A proline is the landmark of this site on the target, a DUF2190 family protein from Candidatus Macondimonas diazotrophica. It sits in a strand whose backbone is within reach of both helices of a 71-residue minibinder. Every structure and every effect on binding described here is computed, not measured.

Target sequence: MPSGSNVTGTMAGNNIPDLRAIAAGAISGAILIVLPKCRITVHPGAGATVKVFKSSSPHTLINADAAAGRLSYANFNSGDLSTLSSNWLLWAPGAVTTADSEGVIDNAGWTAVIAISTGGAVSNLEVVQTP

Starting binder: SYSEFMIEQLIEILINQIKSIIKLLEAIKKGPGPISEEDFKKFSTRSLDLIEIVIEQIKQNIEKLKEELNQ

Structure prediction before any mutation:
Amino acid sequence: MPSGSNVTGTMAGNNIPDLRAIAAGAISGAILIVLPKCRITVHPGAGATVKVFKSSSPHTLINADAAAGRLSYANFNSGDLSTLSSNWLLWAPGAVTTADSEGVIDNAGWTAVIAISTGGAVSNLEVVQTP
Amino acid sequence: SYSEFMIEQLIEILINQIKSIIKLLEAIKKGPGPISEEDFKKFSTRSLDLIEIVIEQIKQNIEKLKEELNQ
């Protein structure tokens, strides 16, 4: 427990886990970062390539793009994000084709992650946020 | 308010976690298709293990949602 808090009783842990399956030609949807630390683990399906993107835009802009359908596979696969209100950068590991690519996003002002899978079998993205 | 925001985020996470379980089960149900029986068995076993992980995450997120609703 990062803070040594007085959490007692039946409360769940302080982490926010979020594992999502991503089919070929699909997008995970935005995962808003609301805690200081964020661990990303990618498990590409056989023959799949997964790209993870990160944003430092305010949650309001990310949610507006999501509501308007602009956080789409087509936009992220093309790399043409000019119609989006939010800004996105490819996460440093780049295109992931092998299992268990992991990384941490912490205290850098990142506000969301999103991933696409371009082919192959179903891939999984796990984002676990911690205090 | 912060509590309303967290409730909405937890619900959205839970919805996507349920969708993920469905996608994994549908892939298993569809069968091997072009891949070998050995590779399909590995995929199916891994997928079932991942479903167990997602179920545990759903349990944790439901508990957090209950906490937010009871404040």

In the starting model, the binder's first helix meets target Leu32 and Val34, then follows the strand from Pro17 to Ala21. The second helix touches the same strand, along with target His43, Asn124, Glu126 and the loop around Asn15. Each variant is made from the best design so far, initially this starting binder.

The first variant, L50P, changes a leucine in the second helix that rests against target Asn124. Predicted target binding is greatly diminished, and the model finds no reliable placement for the binder. Proline lacks the backbone NH that a helix needs, so it probably distorts the helix as well as removing the leucine's contact.

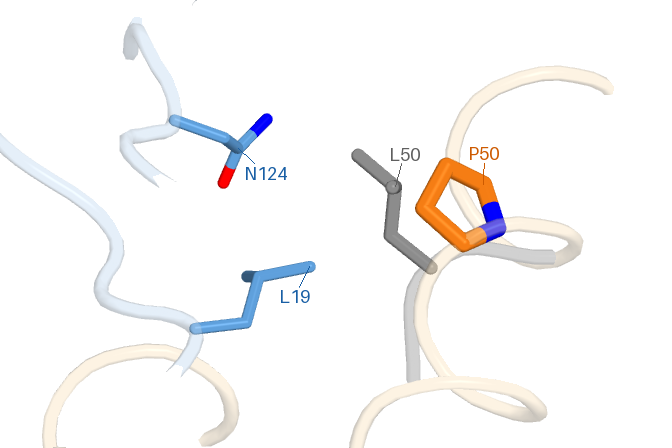
L50P is laid onto the earlier design's pose, with the old side chain in gray, the new one in orange and target Leu19 and Asn124 in blue. Throughout, dashed lines are the polar contacts of just the one model drawn; some don't hold up in repeat predictions, and the text doesn't count them.

F5M replaces a phenylalanine early in the first helix that lies against target Leu32 and Val34. Judged against the starting design, it confers diminished predicted binding. The bound arrangement becomes uncertain. Methionine is also hydrophobic, but its flexible chain may cover these aliphatic residues less well than a broad, rigid ring.

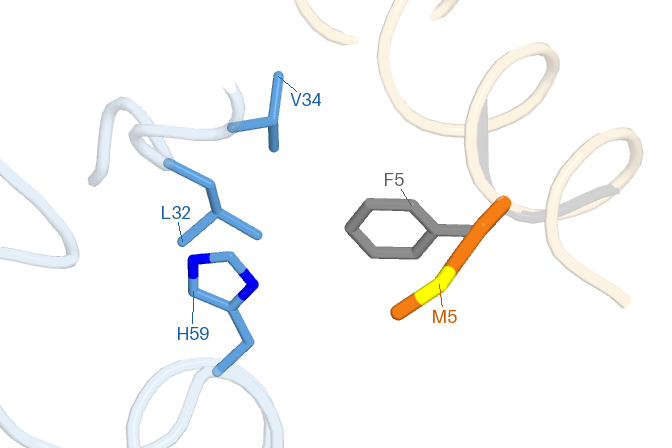
F5M is overlaid on the earlier pose beside target Leu32, Val34 and His59.

K64E reverses a charge late in the second helix, where the lysine hydrogen-bonds to the backbone of target Gly13 and Asn15 and touches Asn14 and Ile16. The mutation is predicted to make a looser binder than the starting design. No dependable complex emerges. Lysine can donate hydrogen bonds to the loop's carbonyl oxygens, whereas glutamate cannot, which likely accounts for the loss.

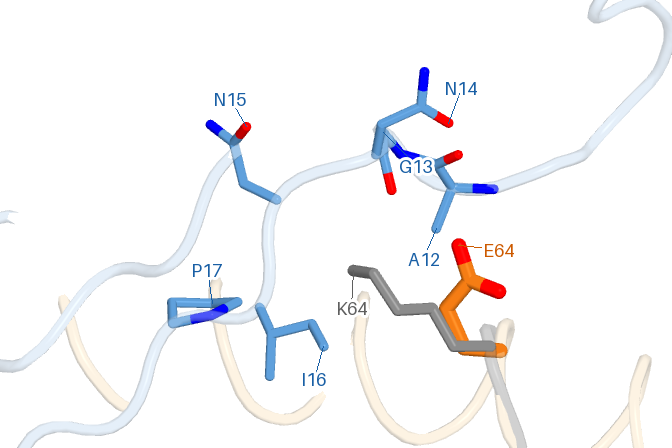
K64E is superimposed on the earlier pose, with target residues Ala12 through Pro17.

Q57F alters a glutamine in the second helix that leans on target Pro17 and hydrogen-bonds to the Leu19 backbone and to Glu126. In this mutant, computed binding falls steeply. The binder has no well-defined position on the target. A plausible cause is that phenylalanine brings bulk to these polar groups while offering them no hydrogen bond.

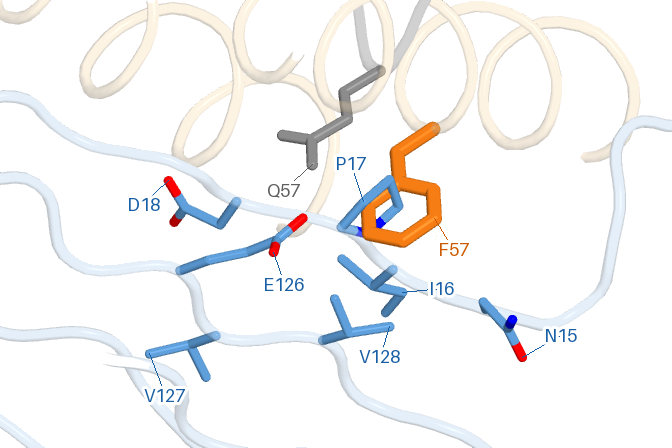
Q57F is laid onto the earlier pose near target Pro17, Asp18, Glu126 and Val128.

F43E puts a glutamate early in the second helix, in place of a phenylalanine that only grazes target Val122. Compared with the starting design, it confers improved predicted binding, and it is carried forward. Glu43 sits against target Ala121. Elsewhere, binder Leu24 gains contact with target Val122, while binder Lys23 loses its hydrogen bond to the Ala21 backbone. This position at the rim may be exposed enough to favor a well-solvated side chain over an underused ring.

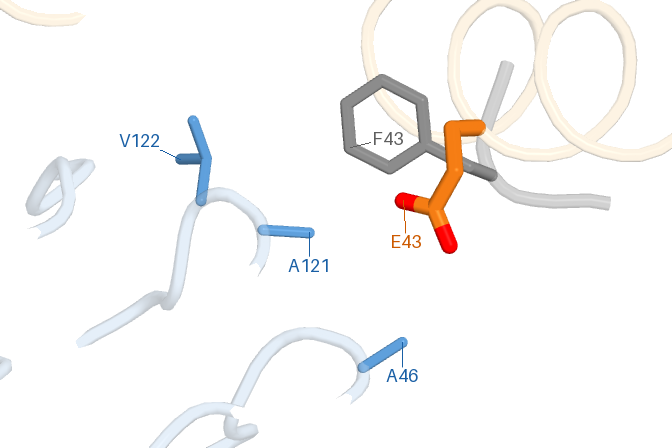
F43E is shown with target Ala46, Ala121 and Val122.

K64E is now tried in the design carrying Glu43. Here the lysine still bonds to the backbone of target Gly13 and Asn15, and it lies along Asn14, Asn15 and Ile16. Relative to the best design so far, the result is expected to be a much looser binder. Again the complex cannot be modelled with confidence. A loss in both backgrounds strengthens the inference that this loop suits a positively charged donor.

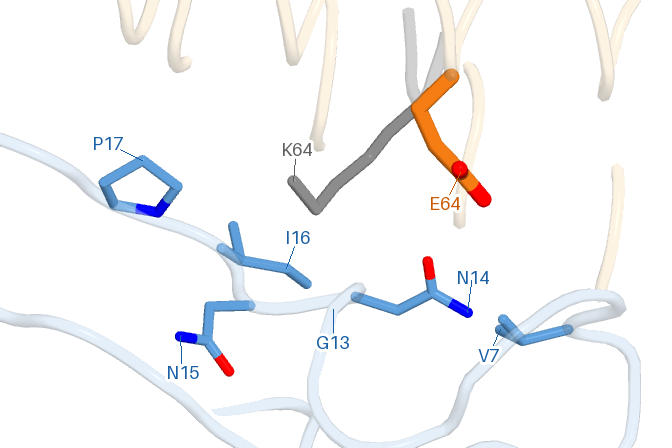
K64E appears beside target Val7 and the stretch from Gly13 to Pro17.

Q17N shortens a glutamine in the first helix that hydrogen-bonds to the backbone of target Pro17. The mutant's predicted binding is sharply diminished, and its placement is unresolved. Asparagine keeps the amide but is one methylene shorter and less comfortable in a helix. Either reach or helix stability could be responsible.

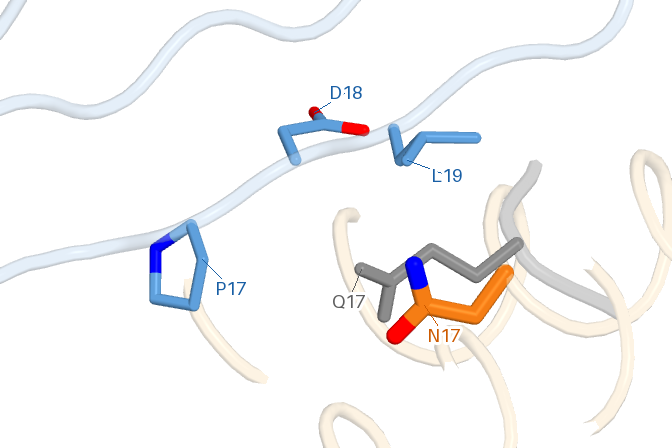
Q17N is shown with target Pro17, Asp18 and Leu19.

Q57N applies the same shortening to binder Gln57, which links target Pro17, the Leu19 backbone and Glu126. Judged against the best design so far, it confers greatly diminished binding in the prediction. No trustworthy binding geometry remains. Since the amide is retained, the likely lesson is that a polar group here must extend far enough to meet a partner such as Glu126.

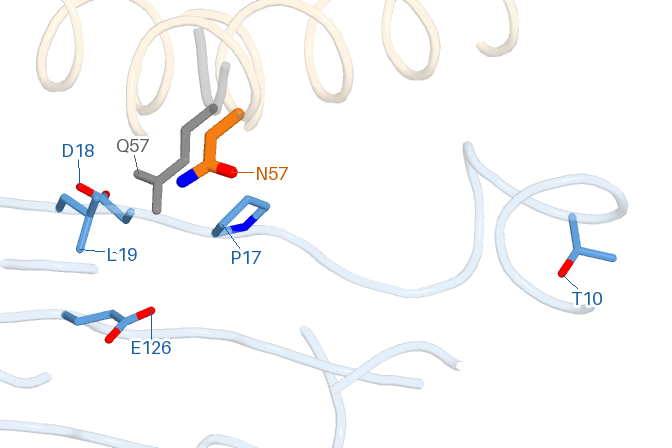
Q57N is drawn among target Pro17, Asp18, Leu19 and Glu126.

E43L exchanges the binder glutamate that touches target Ala121 for leucine. The model suggests a looser binder than the best design so far. Leu43 makes no consistent contact with the target. Both leucine and phenylalanine thus trail glutamate, which fits a position with little hydrophobic surface to bury.

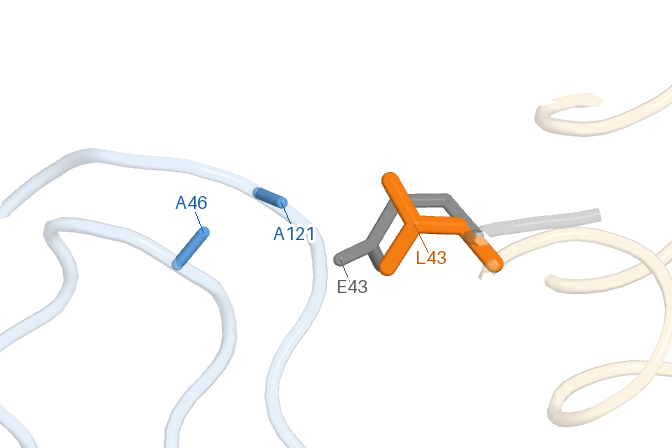
E43L is seen next to target Ala46 and Ala121.

N16A trims an asparagine in the first helix that lies against target Arg20. Predicted target binding is essentially preserved, and the mutation is not adopted. Ala16 still touches Arg20, although binder Leu50 loses contact with target Asn124. The amide appears dispensable, with a methyl group enough to maintain the local contact.

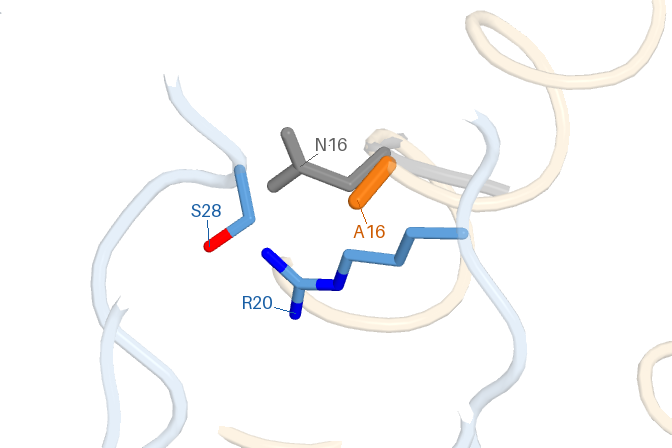
N16A is shown with target Arg20 and Ser28.

L50E places a charge where binder Leu50 meets target Asn124. Against the best design so far, it confers far weaker computed binding. The model cannot settle on a bound arrangement. Glutamate is generally at home in helices, so helix breaking is unlikely to explain both this result and L50P. Together they suggest that the leucine's nonpolar packing matters, and partly burying a carboxylate may add a further cost.

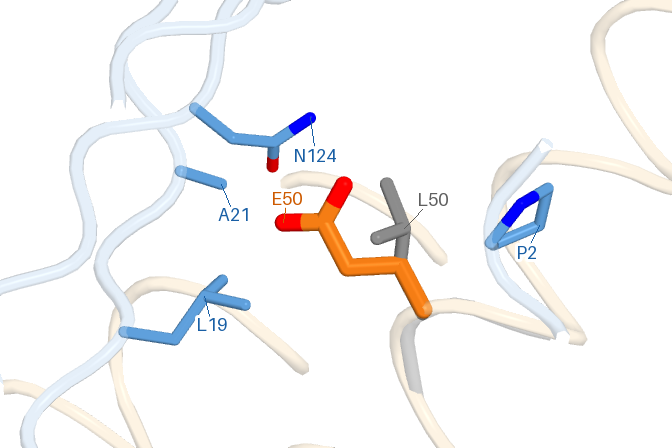
L50E is overlaid on the earlier pose near target Leu19, Ala21 and Asn124.

N16R swaps binder Asn16, the neighbor of target Arg20, for arginine. This is predicted to make a much looser binder than the best design so far, with no clear docking position. Given that alanine is tolerated, the trouble probably lies in what arginine adds: length, and a positive charge beside another arginine.

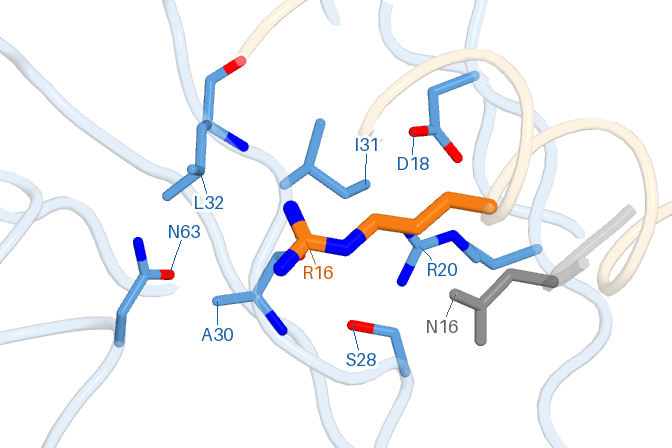
N16R appears with target Asp18, Arg20, Ser28 and Leu32.

S20Y changes a serine in the first helix that nestles against target Arg20 and Ala21 and hydrogen-bonds to the Ala21 backbone. Modelled binding of the mutant is greatly diminished. No convincing complex is obtained. Serine's short reach implies that helix and strand are close here, so a tyrosine ring probably cannot fit, and its hydroxyl would be too far out to take over the bond.

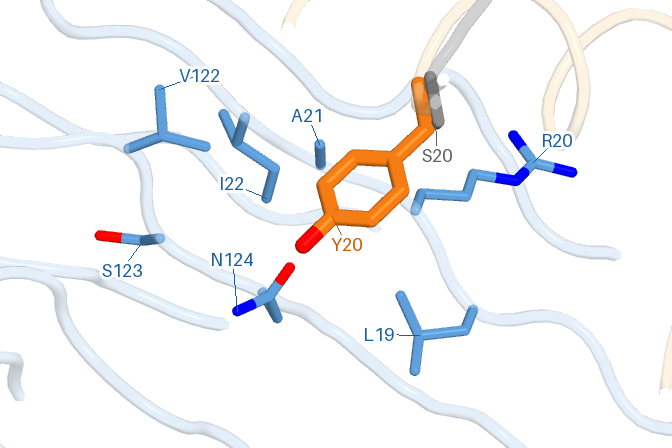
S20Y is superimposed on the earlier pose among target Arg20, Ala21, Val122 and Asn124.

N61D turns an amide into a carboxylate in the second helix, where Asn61 hydrogen-bonds to the backbone of target Pro17. Judged against the best design so far, it confers much poorer predicted binding, and the binder's position becomes uncertain. A proline's backbone offers only a carbonyl oxygen, so its partner must be a donor. Aspartate has nearly the same shape as asparagine but cannot donate, which is the likely explanation.

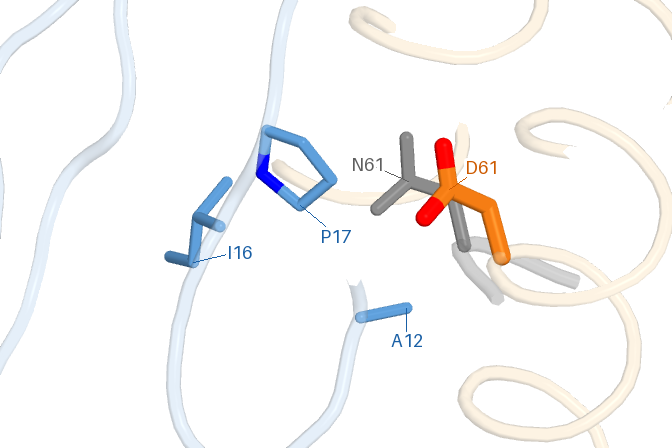
N61D is drawn with target Ala12, Ile16 and Pro17.

L24Y replaces a leucine in the first helix that contacts target Ala21 and Val122. The prediction is a tighter binder than the best design so far, and Tyr24 is kept alongside Glu43. The tyrosine touches the same residues, so the contacts alone do not explain the gain. Its broader ring may cover that small hydrophobic patch more fully.

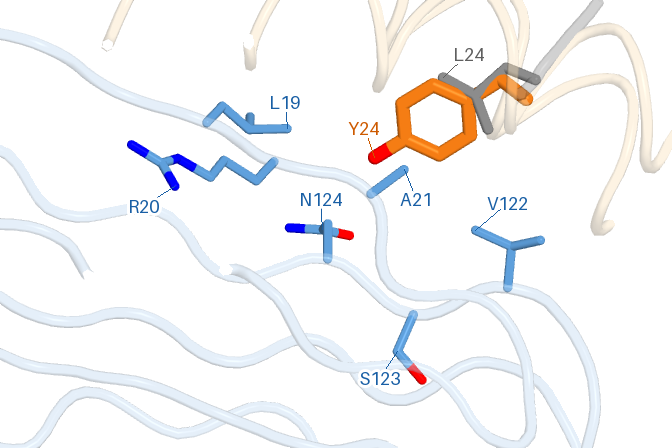
L24Y is shown with target Leu19 through Ala21 and Val122 through Asn124.

Q57Y introduces tyrosine at binder Gln57, which still touches target Pro17 and bonds to the Leu19 backbone and Glu126. Predicted target binding is roughly preserved, and glutamine stays in the design. Tyr57 lies against Pro17, Leu19 and Glu126, keeping a hydrogen bond to Glu126 while giving up the one to the backbone. Its hydroxyl may supply the donor that phenylalanine lacks at a distance that asparagine cannot span, although those variants come from earlier backgrounds.

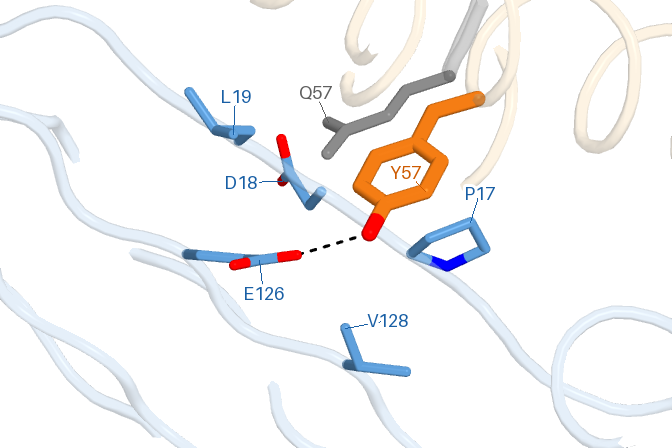
Q57Y is seen among target Pro17, Leu19, Glu126 and Val128.

K23I substitutes isoleucine for a lysine in the first helix that rests on target Ala21. Compared with the best design so far, it confers improved predicted binding and is retained. Ile23 touches both Ala21 and Val122. Binder Gln57 also gains a hydrogen bond to the target Asp18 backbone, while binder Gln17 loses its bond to Pro17. A branched nonpolar side chain probably suits the alanine and valine better than lysine does, though the shifts along the strand may contribute.

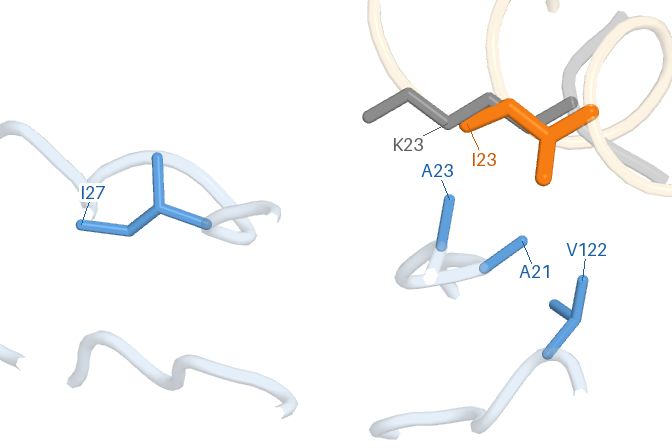
K23I is shown with target Ala21, Ala23, Ile27 and Val122.

The best design overall carries F43E, L24Y and K23I. It is predicted to bind far better than the starting binder, and its interface is modelled with confidence.

Final binder: SYSEFMIEQLIEILINQIKSIIIYLEAIKKGPGPISEEDFKKESTRSLDLIEIVIEQIKQNIEKLKEELNQ

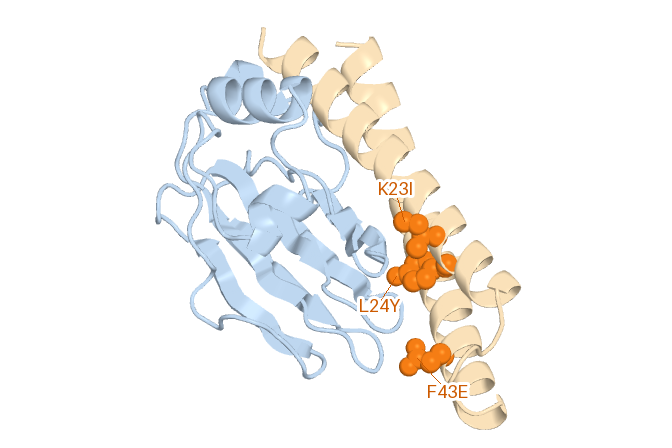
The whole final complex has the target in pale blue and the binder in pale orange, with the side chains changed by K23I, L24Y and F43E as orange spheres.

The predictions favor a binder that presents hydrogen-bond donors to the target's backbone from Asn15 to Ala21. In the final model, binder Ser20 bonds to Ala21, Gln57 to Asp18 and Leu19, Asn61 to Pro17, and Lys64 to Asn15. Position 20 appears to need a small side chain, and position 57 a donor long enough to reach target Glu126, either glutamine or tyrosine. Glutamine is also preferred to asparagine at binder position 17, although its bond to Pro17 is absent from the final model.

Around these polar contacts, the models favor hydrophobic packing: binder Phe5 on target Leu32, Val34 and His59, Leu50 against Asn124, and Ile23 and Tyr24 over Ala21 and Val122. Binder position 43 does better with glutamate than with either hydrophobic residue tried, and position 16 accepts asparagine or alanine. Binder Met6, Gln9, Ile13, Arg46 and Val54 also touch the target, but their preferences are untested.

The changes to avoid, according to the predictions, are carboxylates at binder positions 50, 61 and 64, proline at 50, methionine at 5, arginine at 16 and a bulky ring at 20. The same goes for shortening Gln17 or Gln57 to asparagine, and for giving position 57 a ring with no hydrogen-bond donor.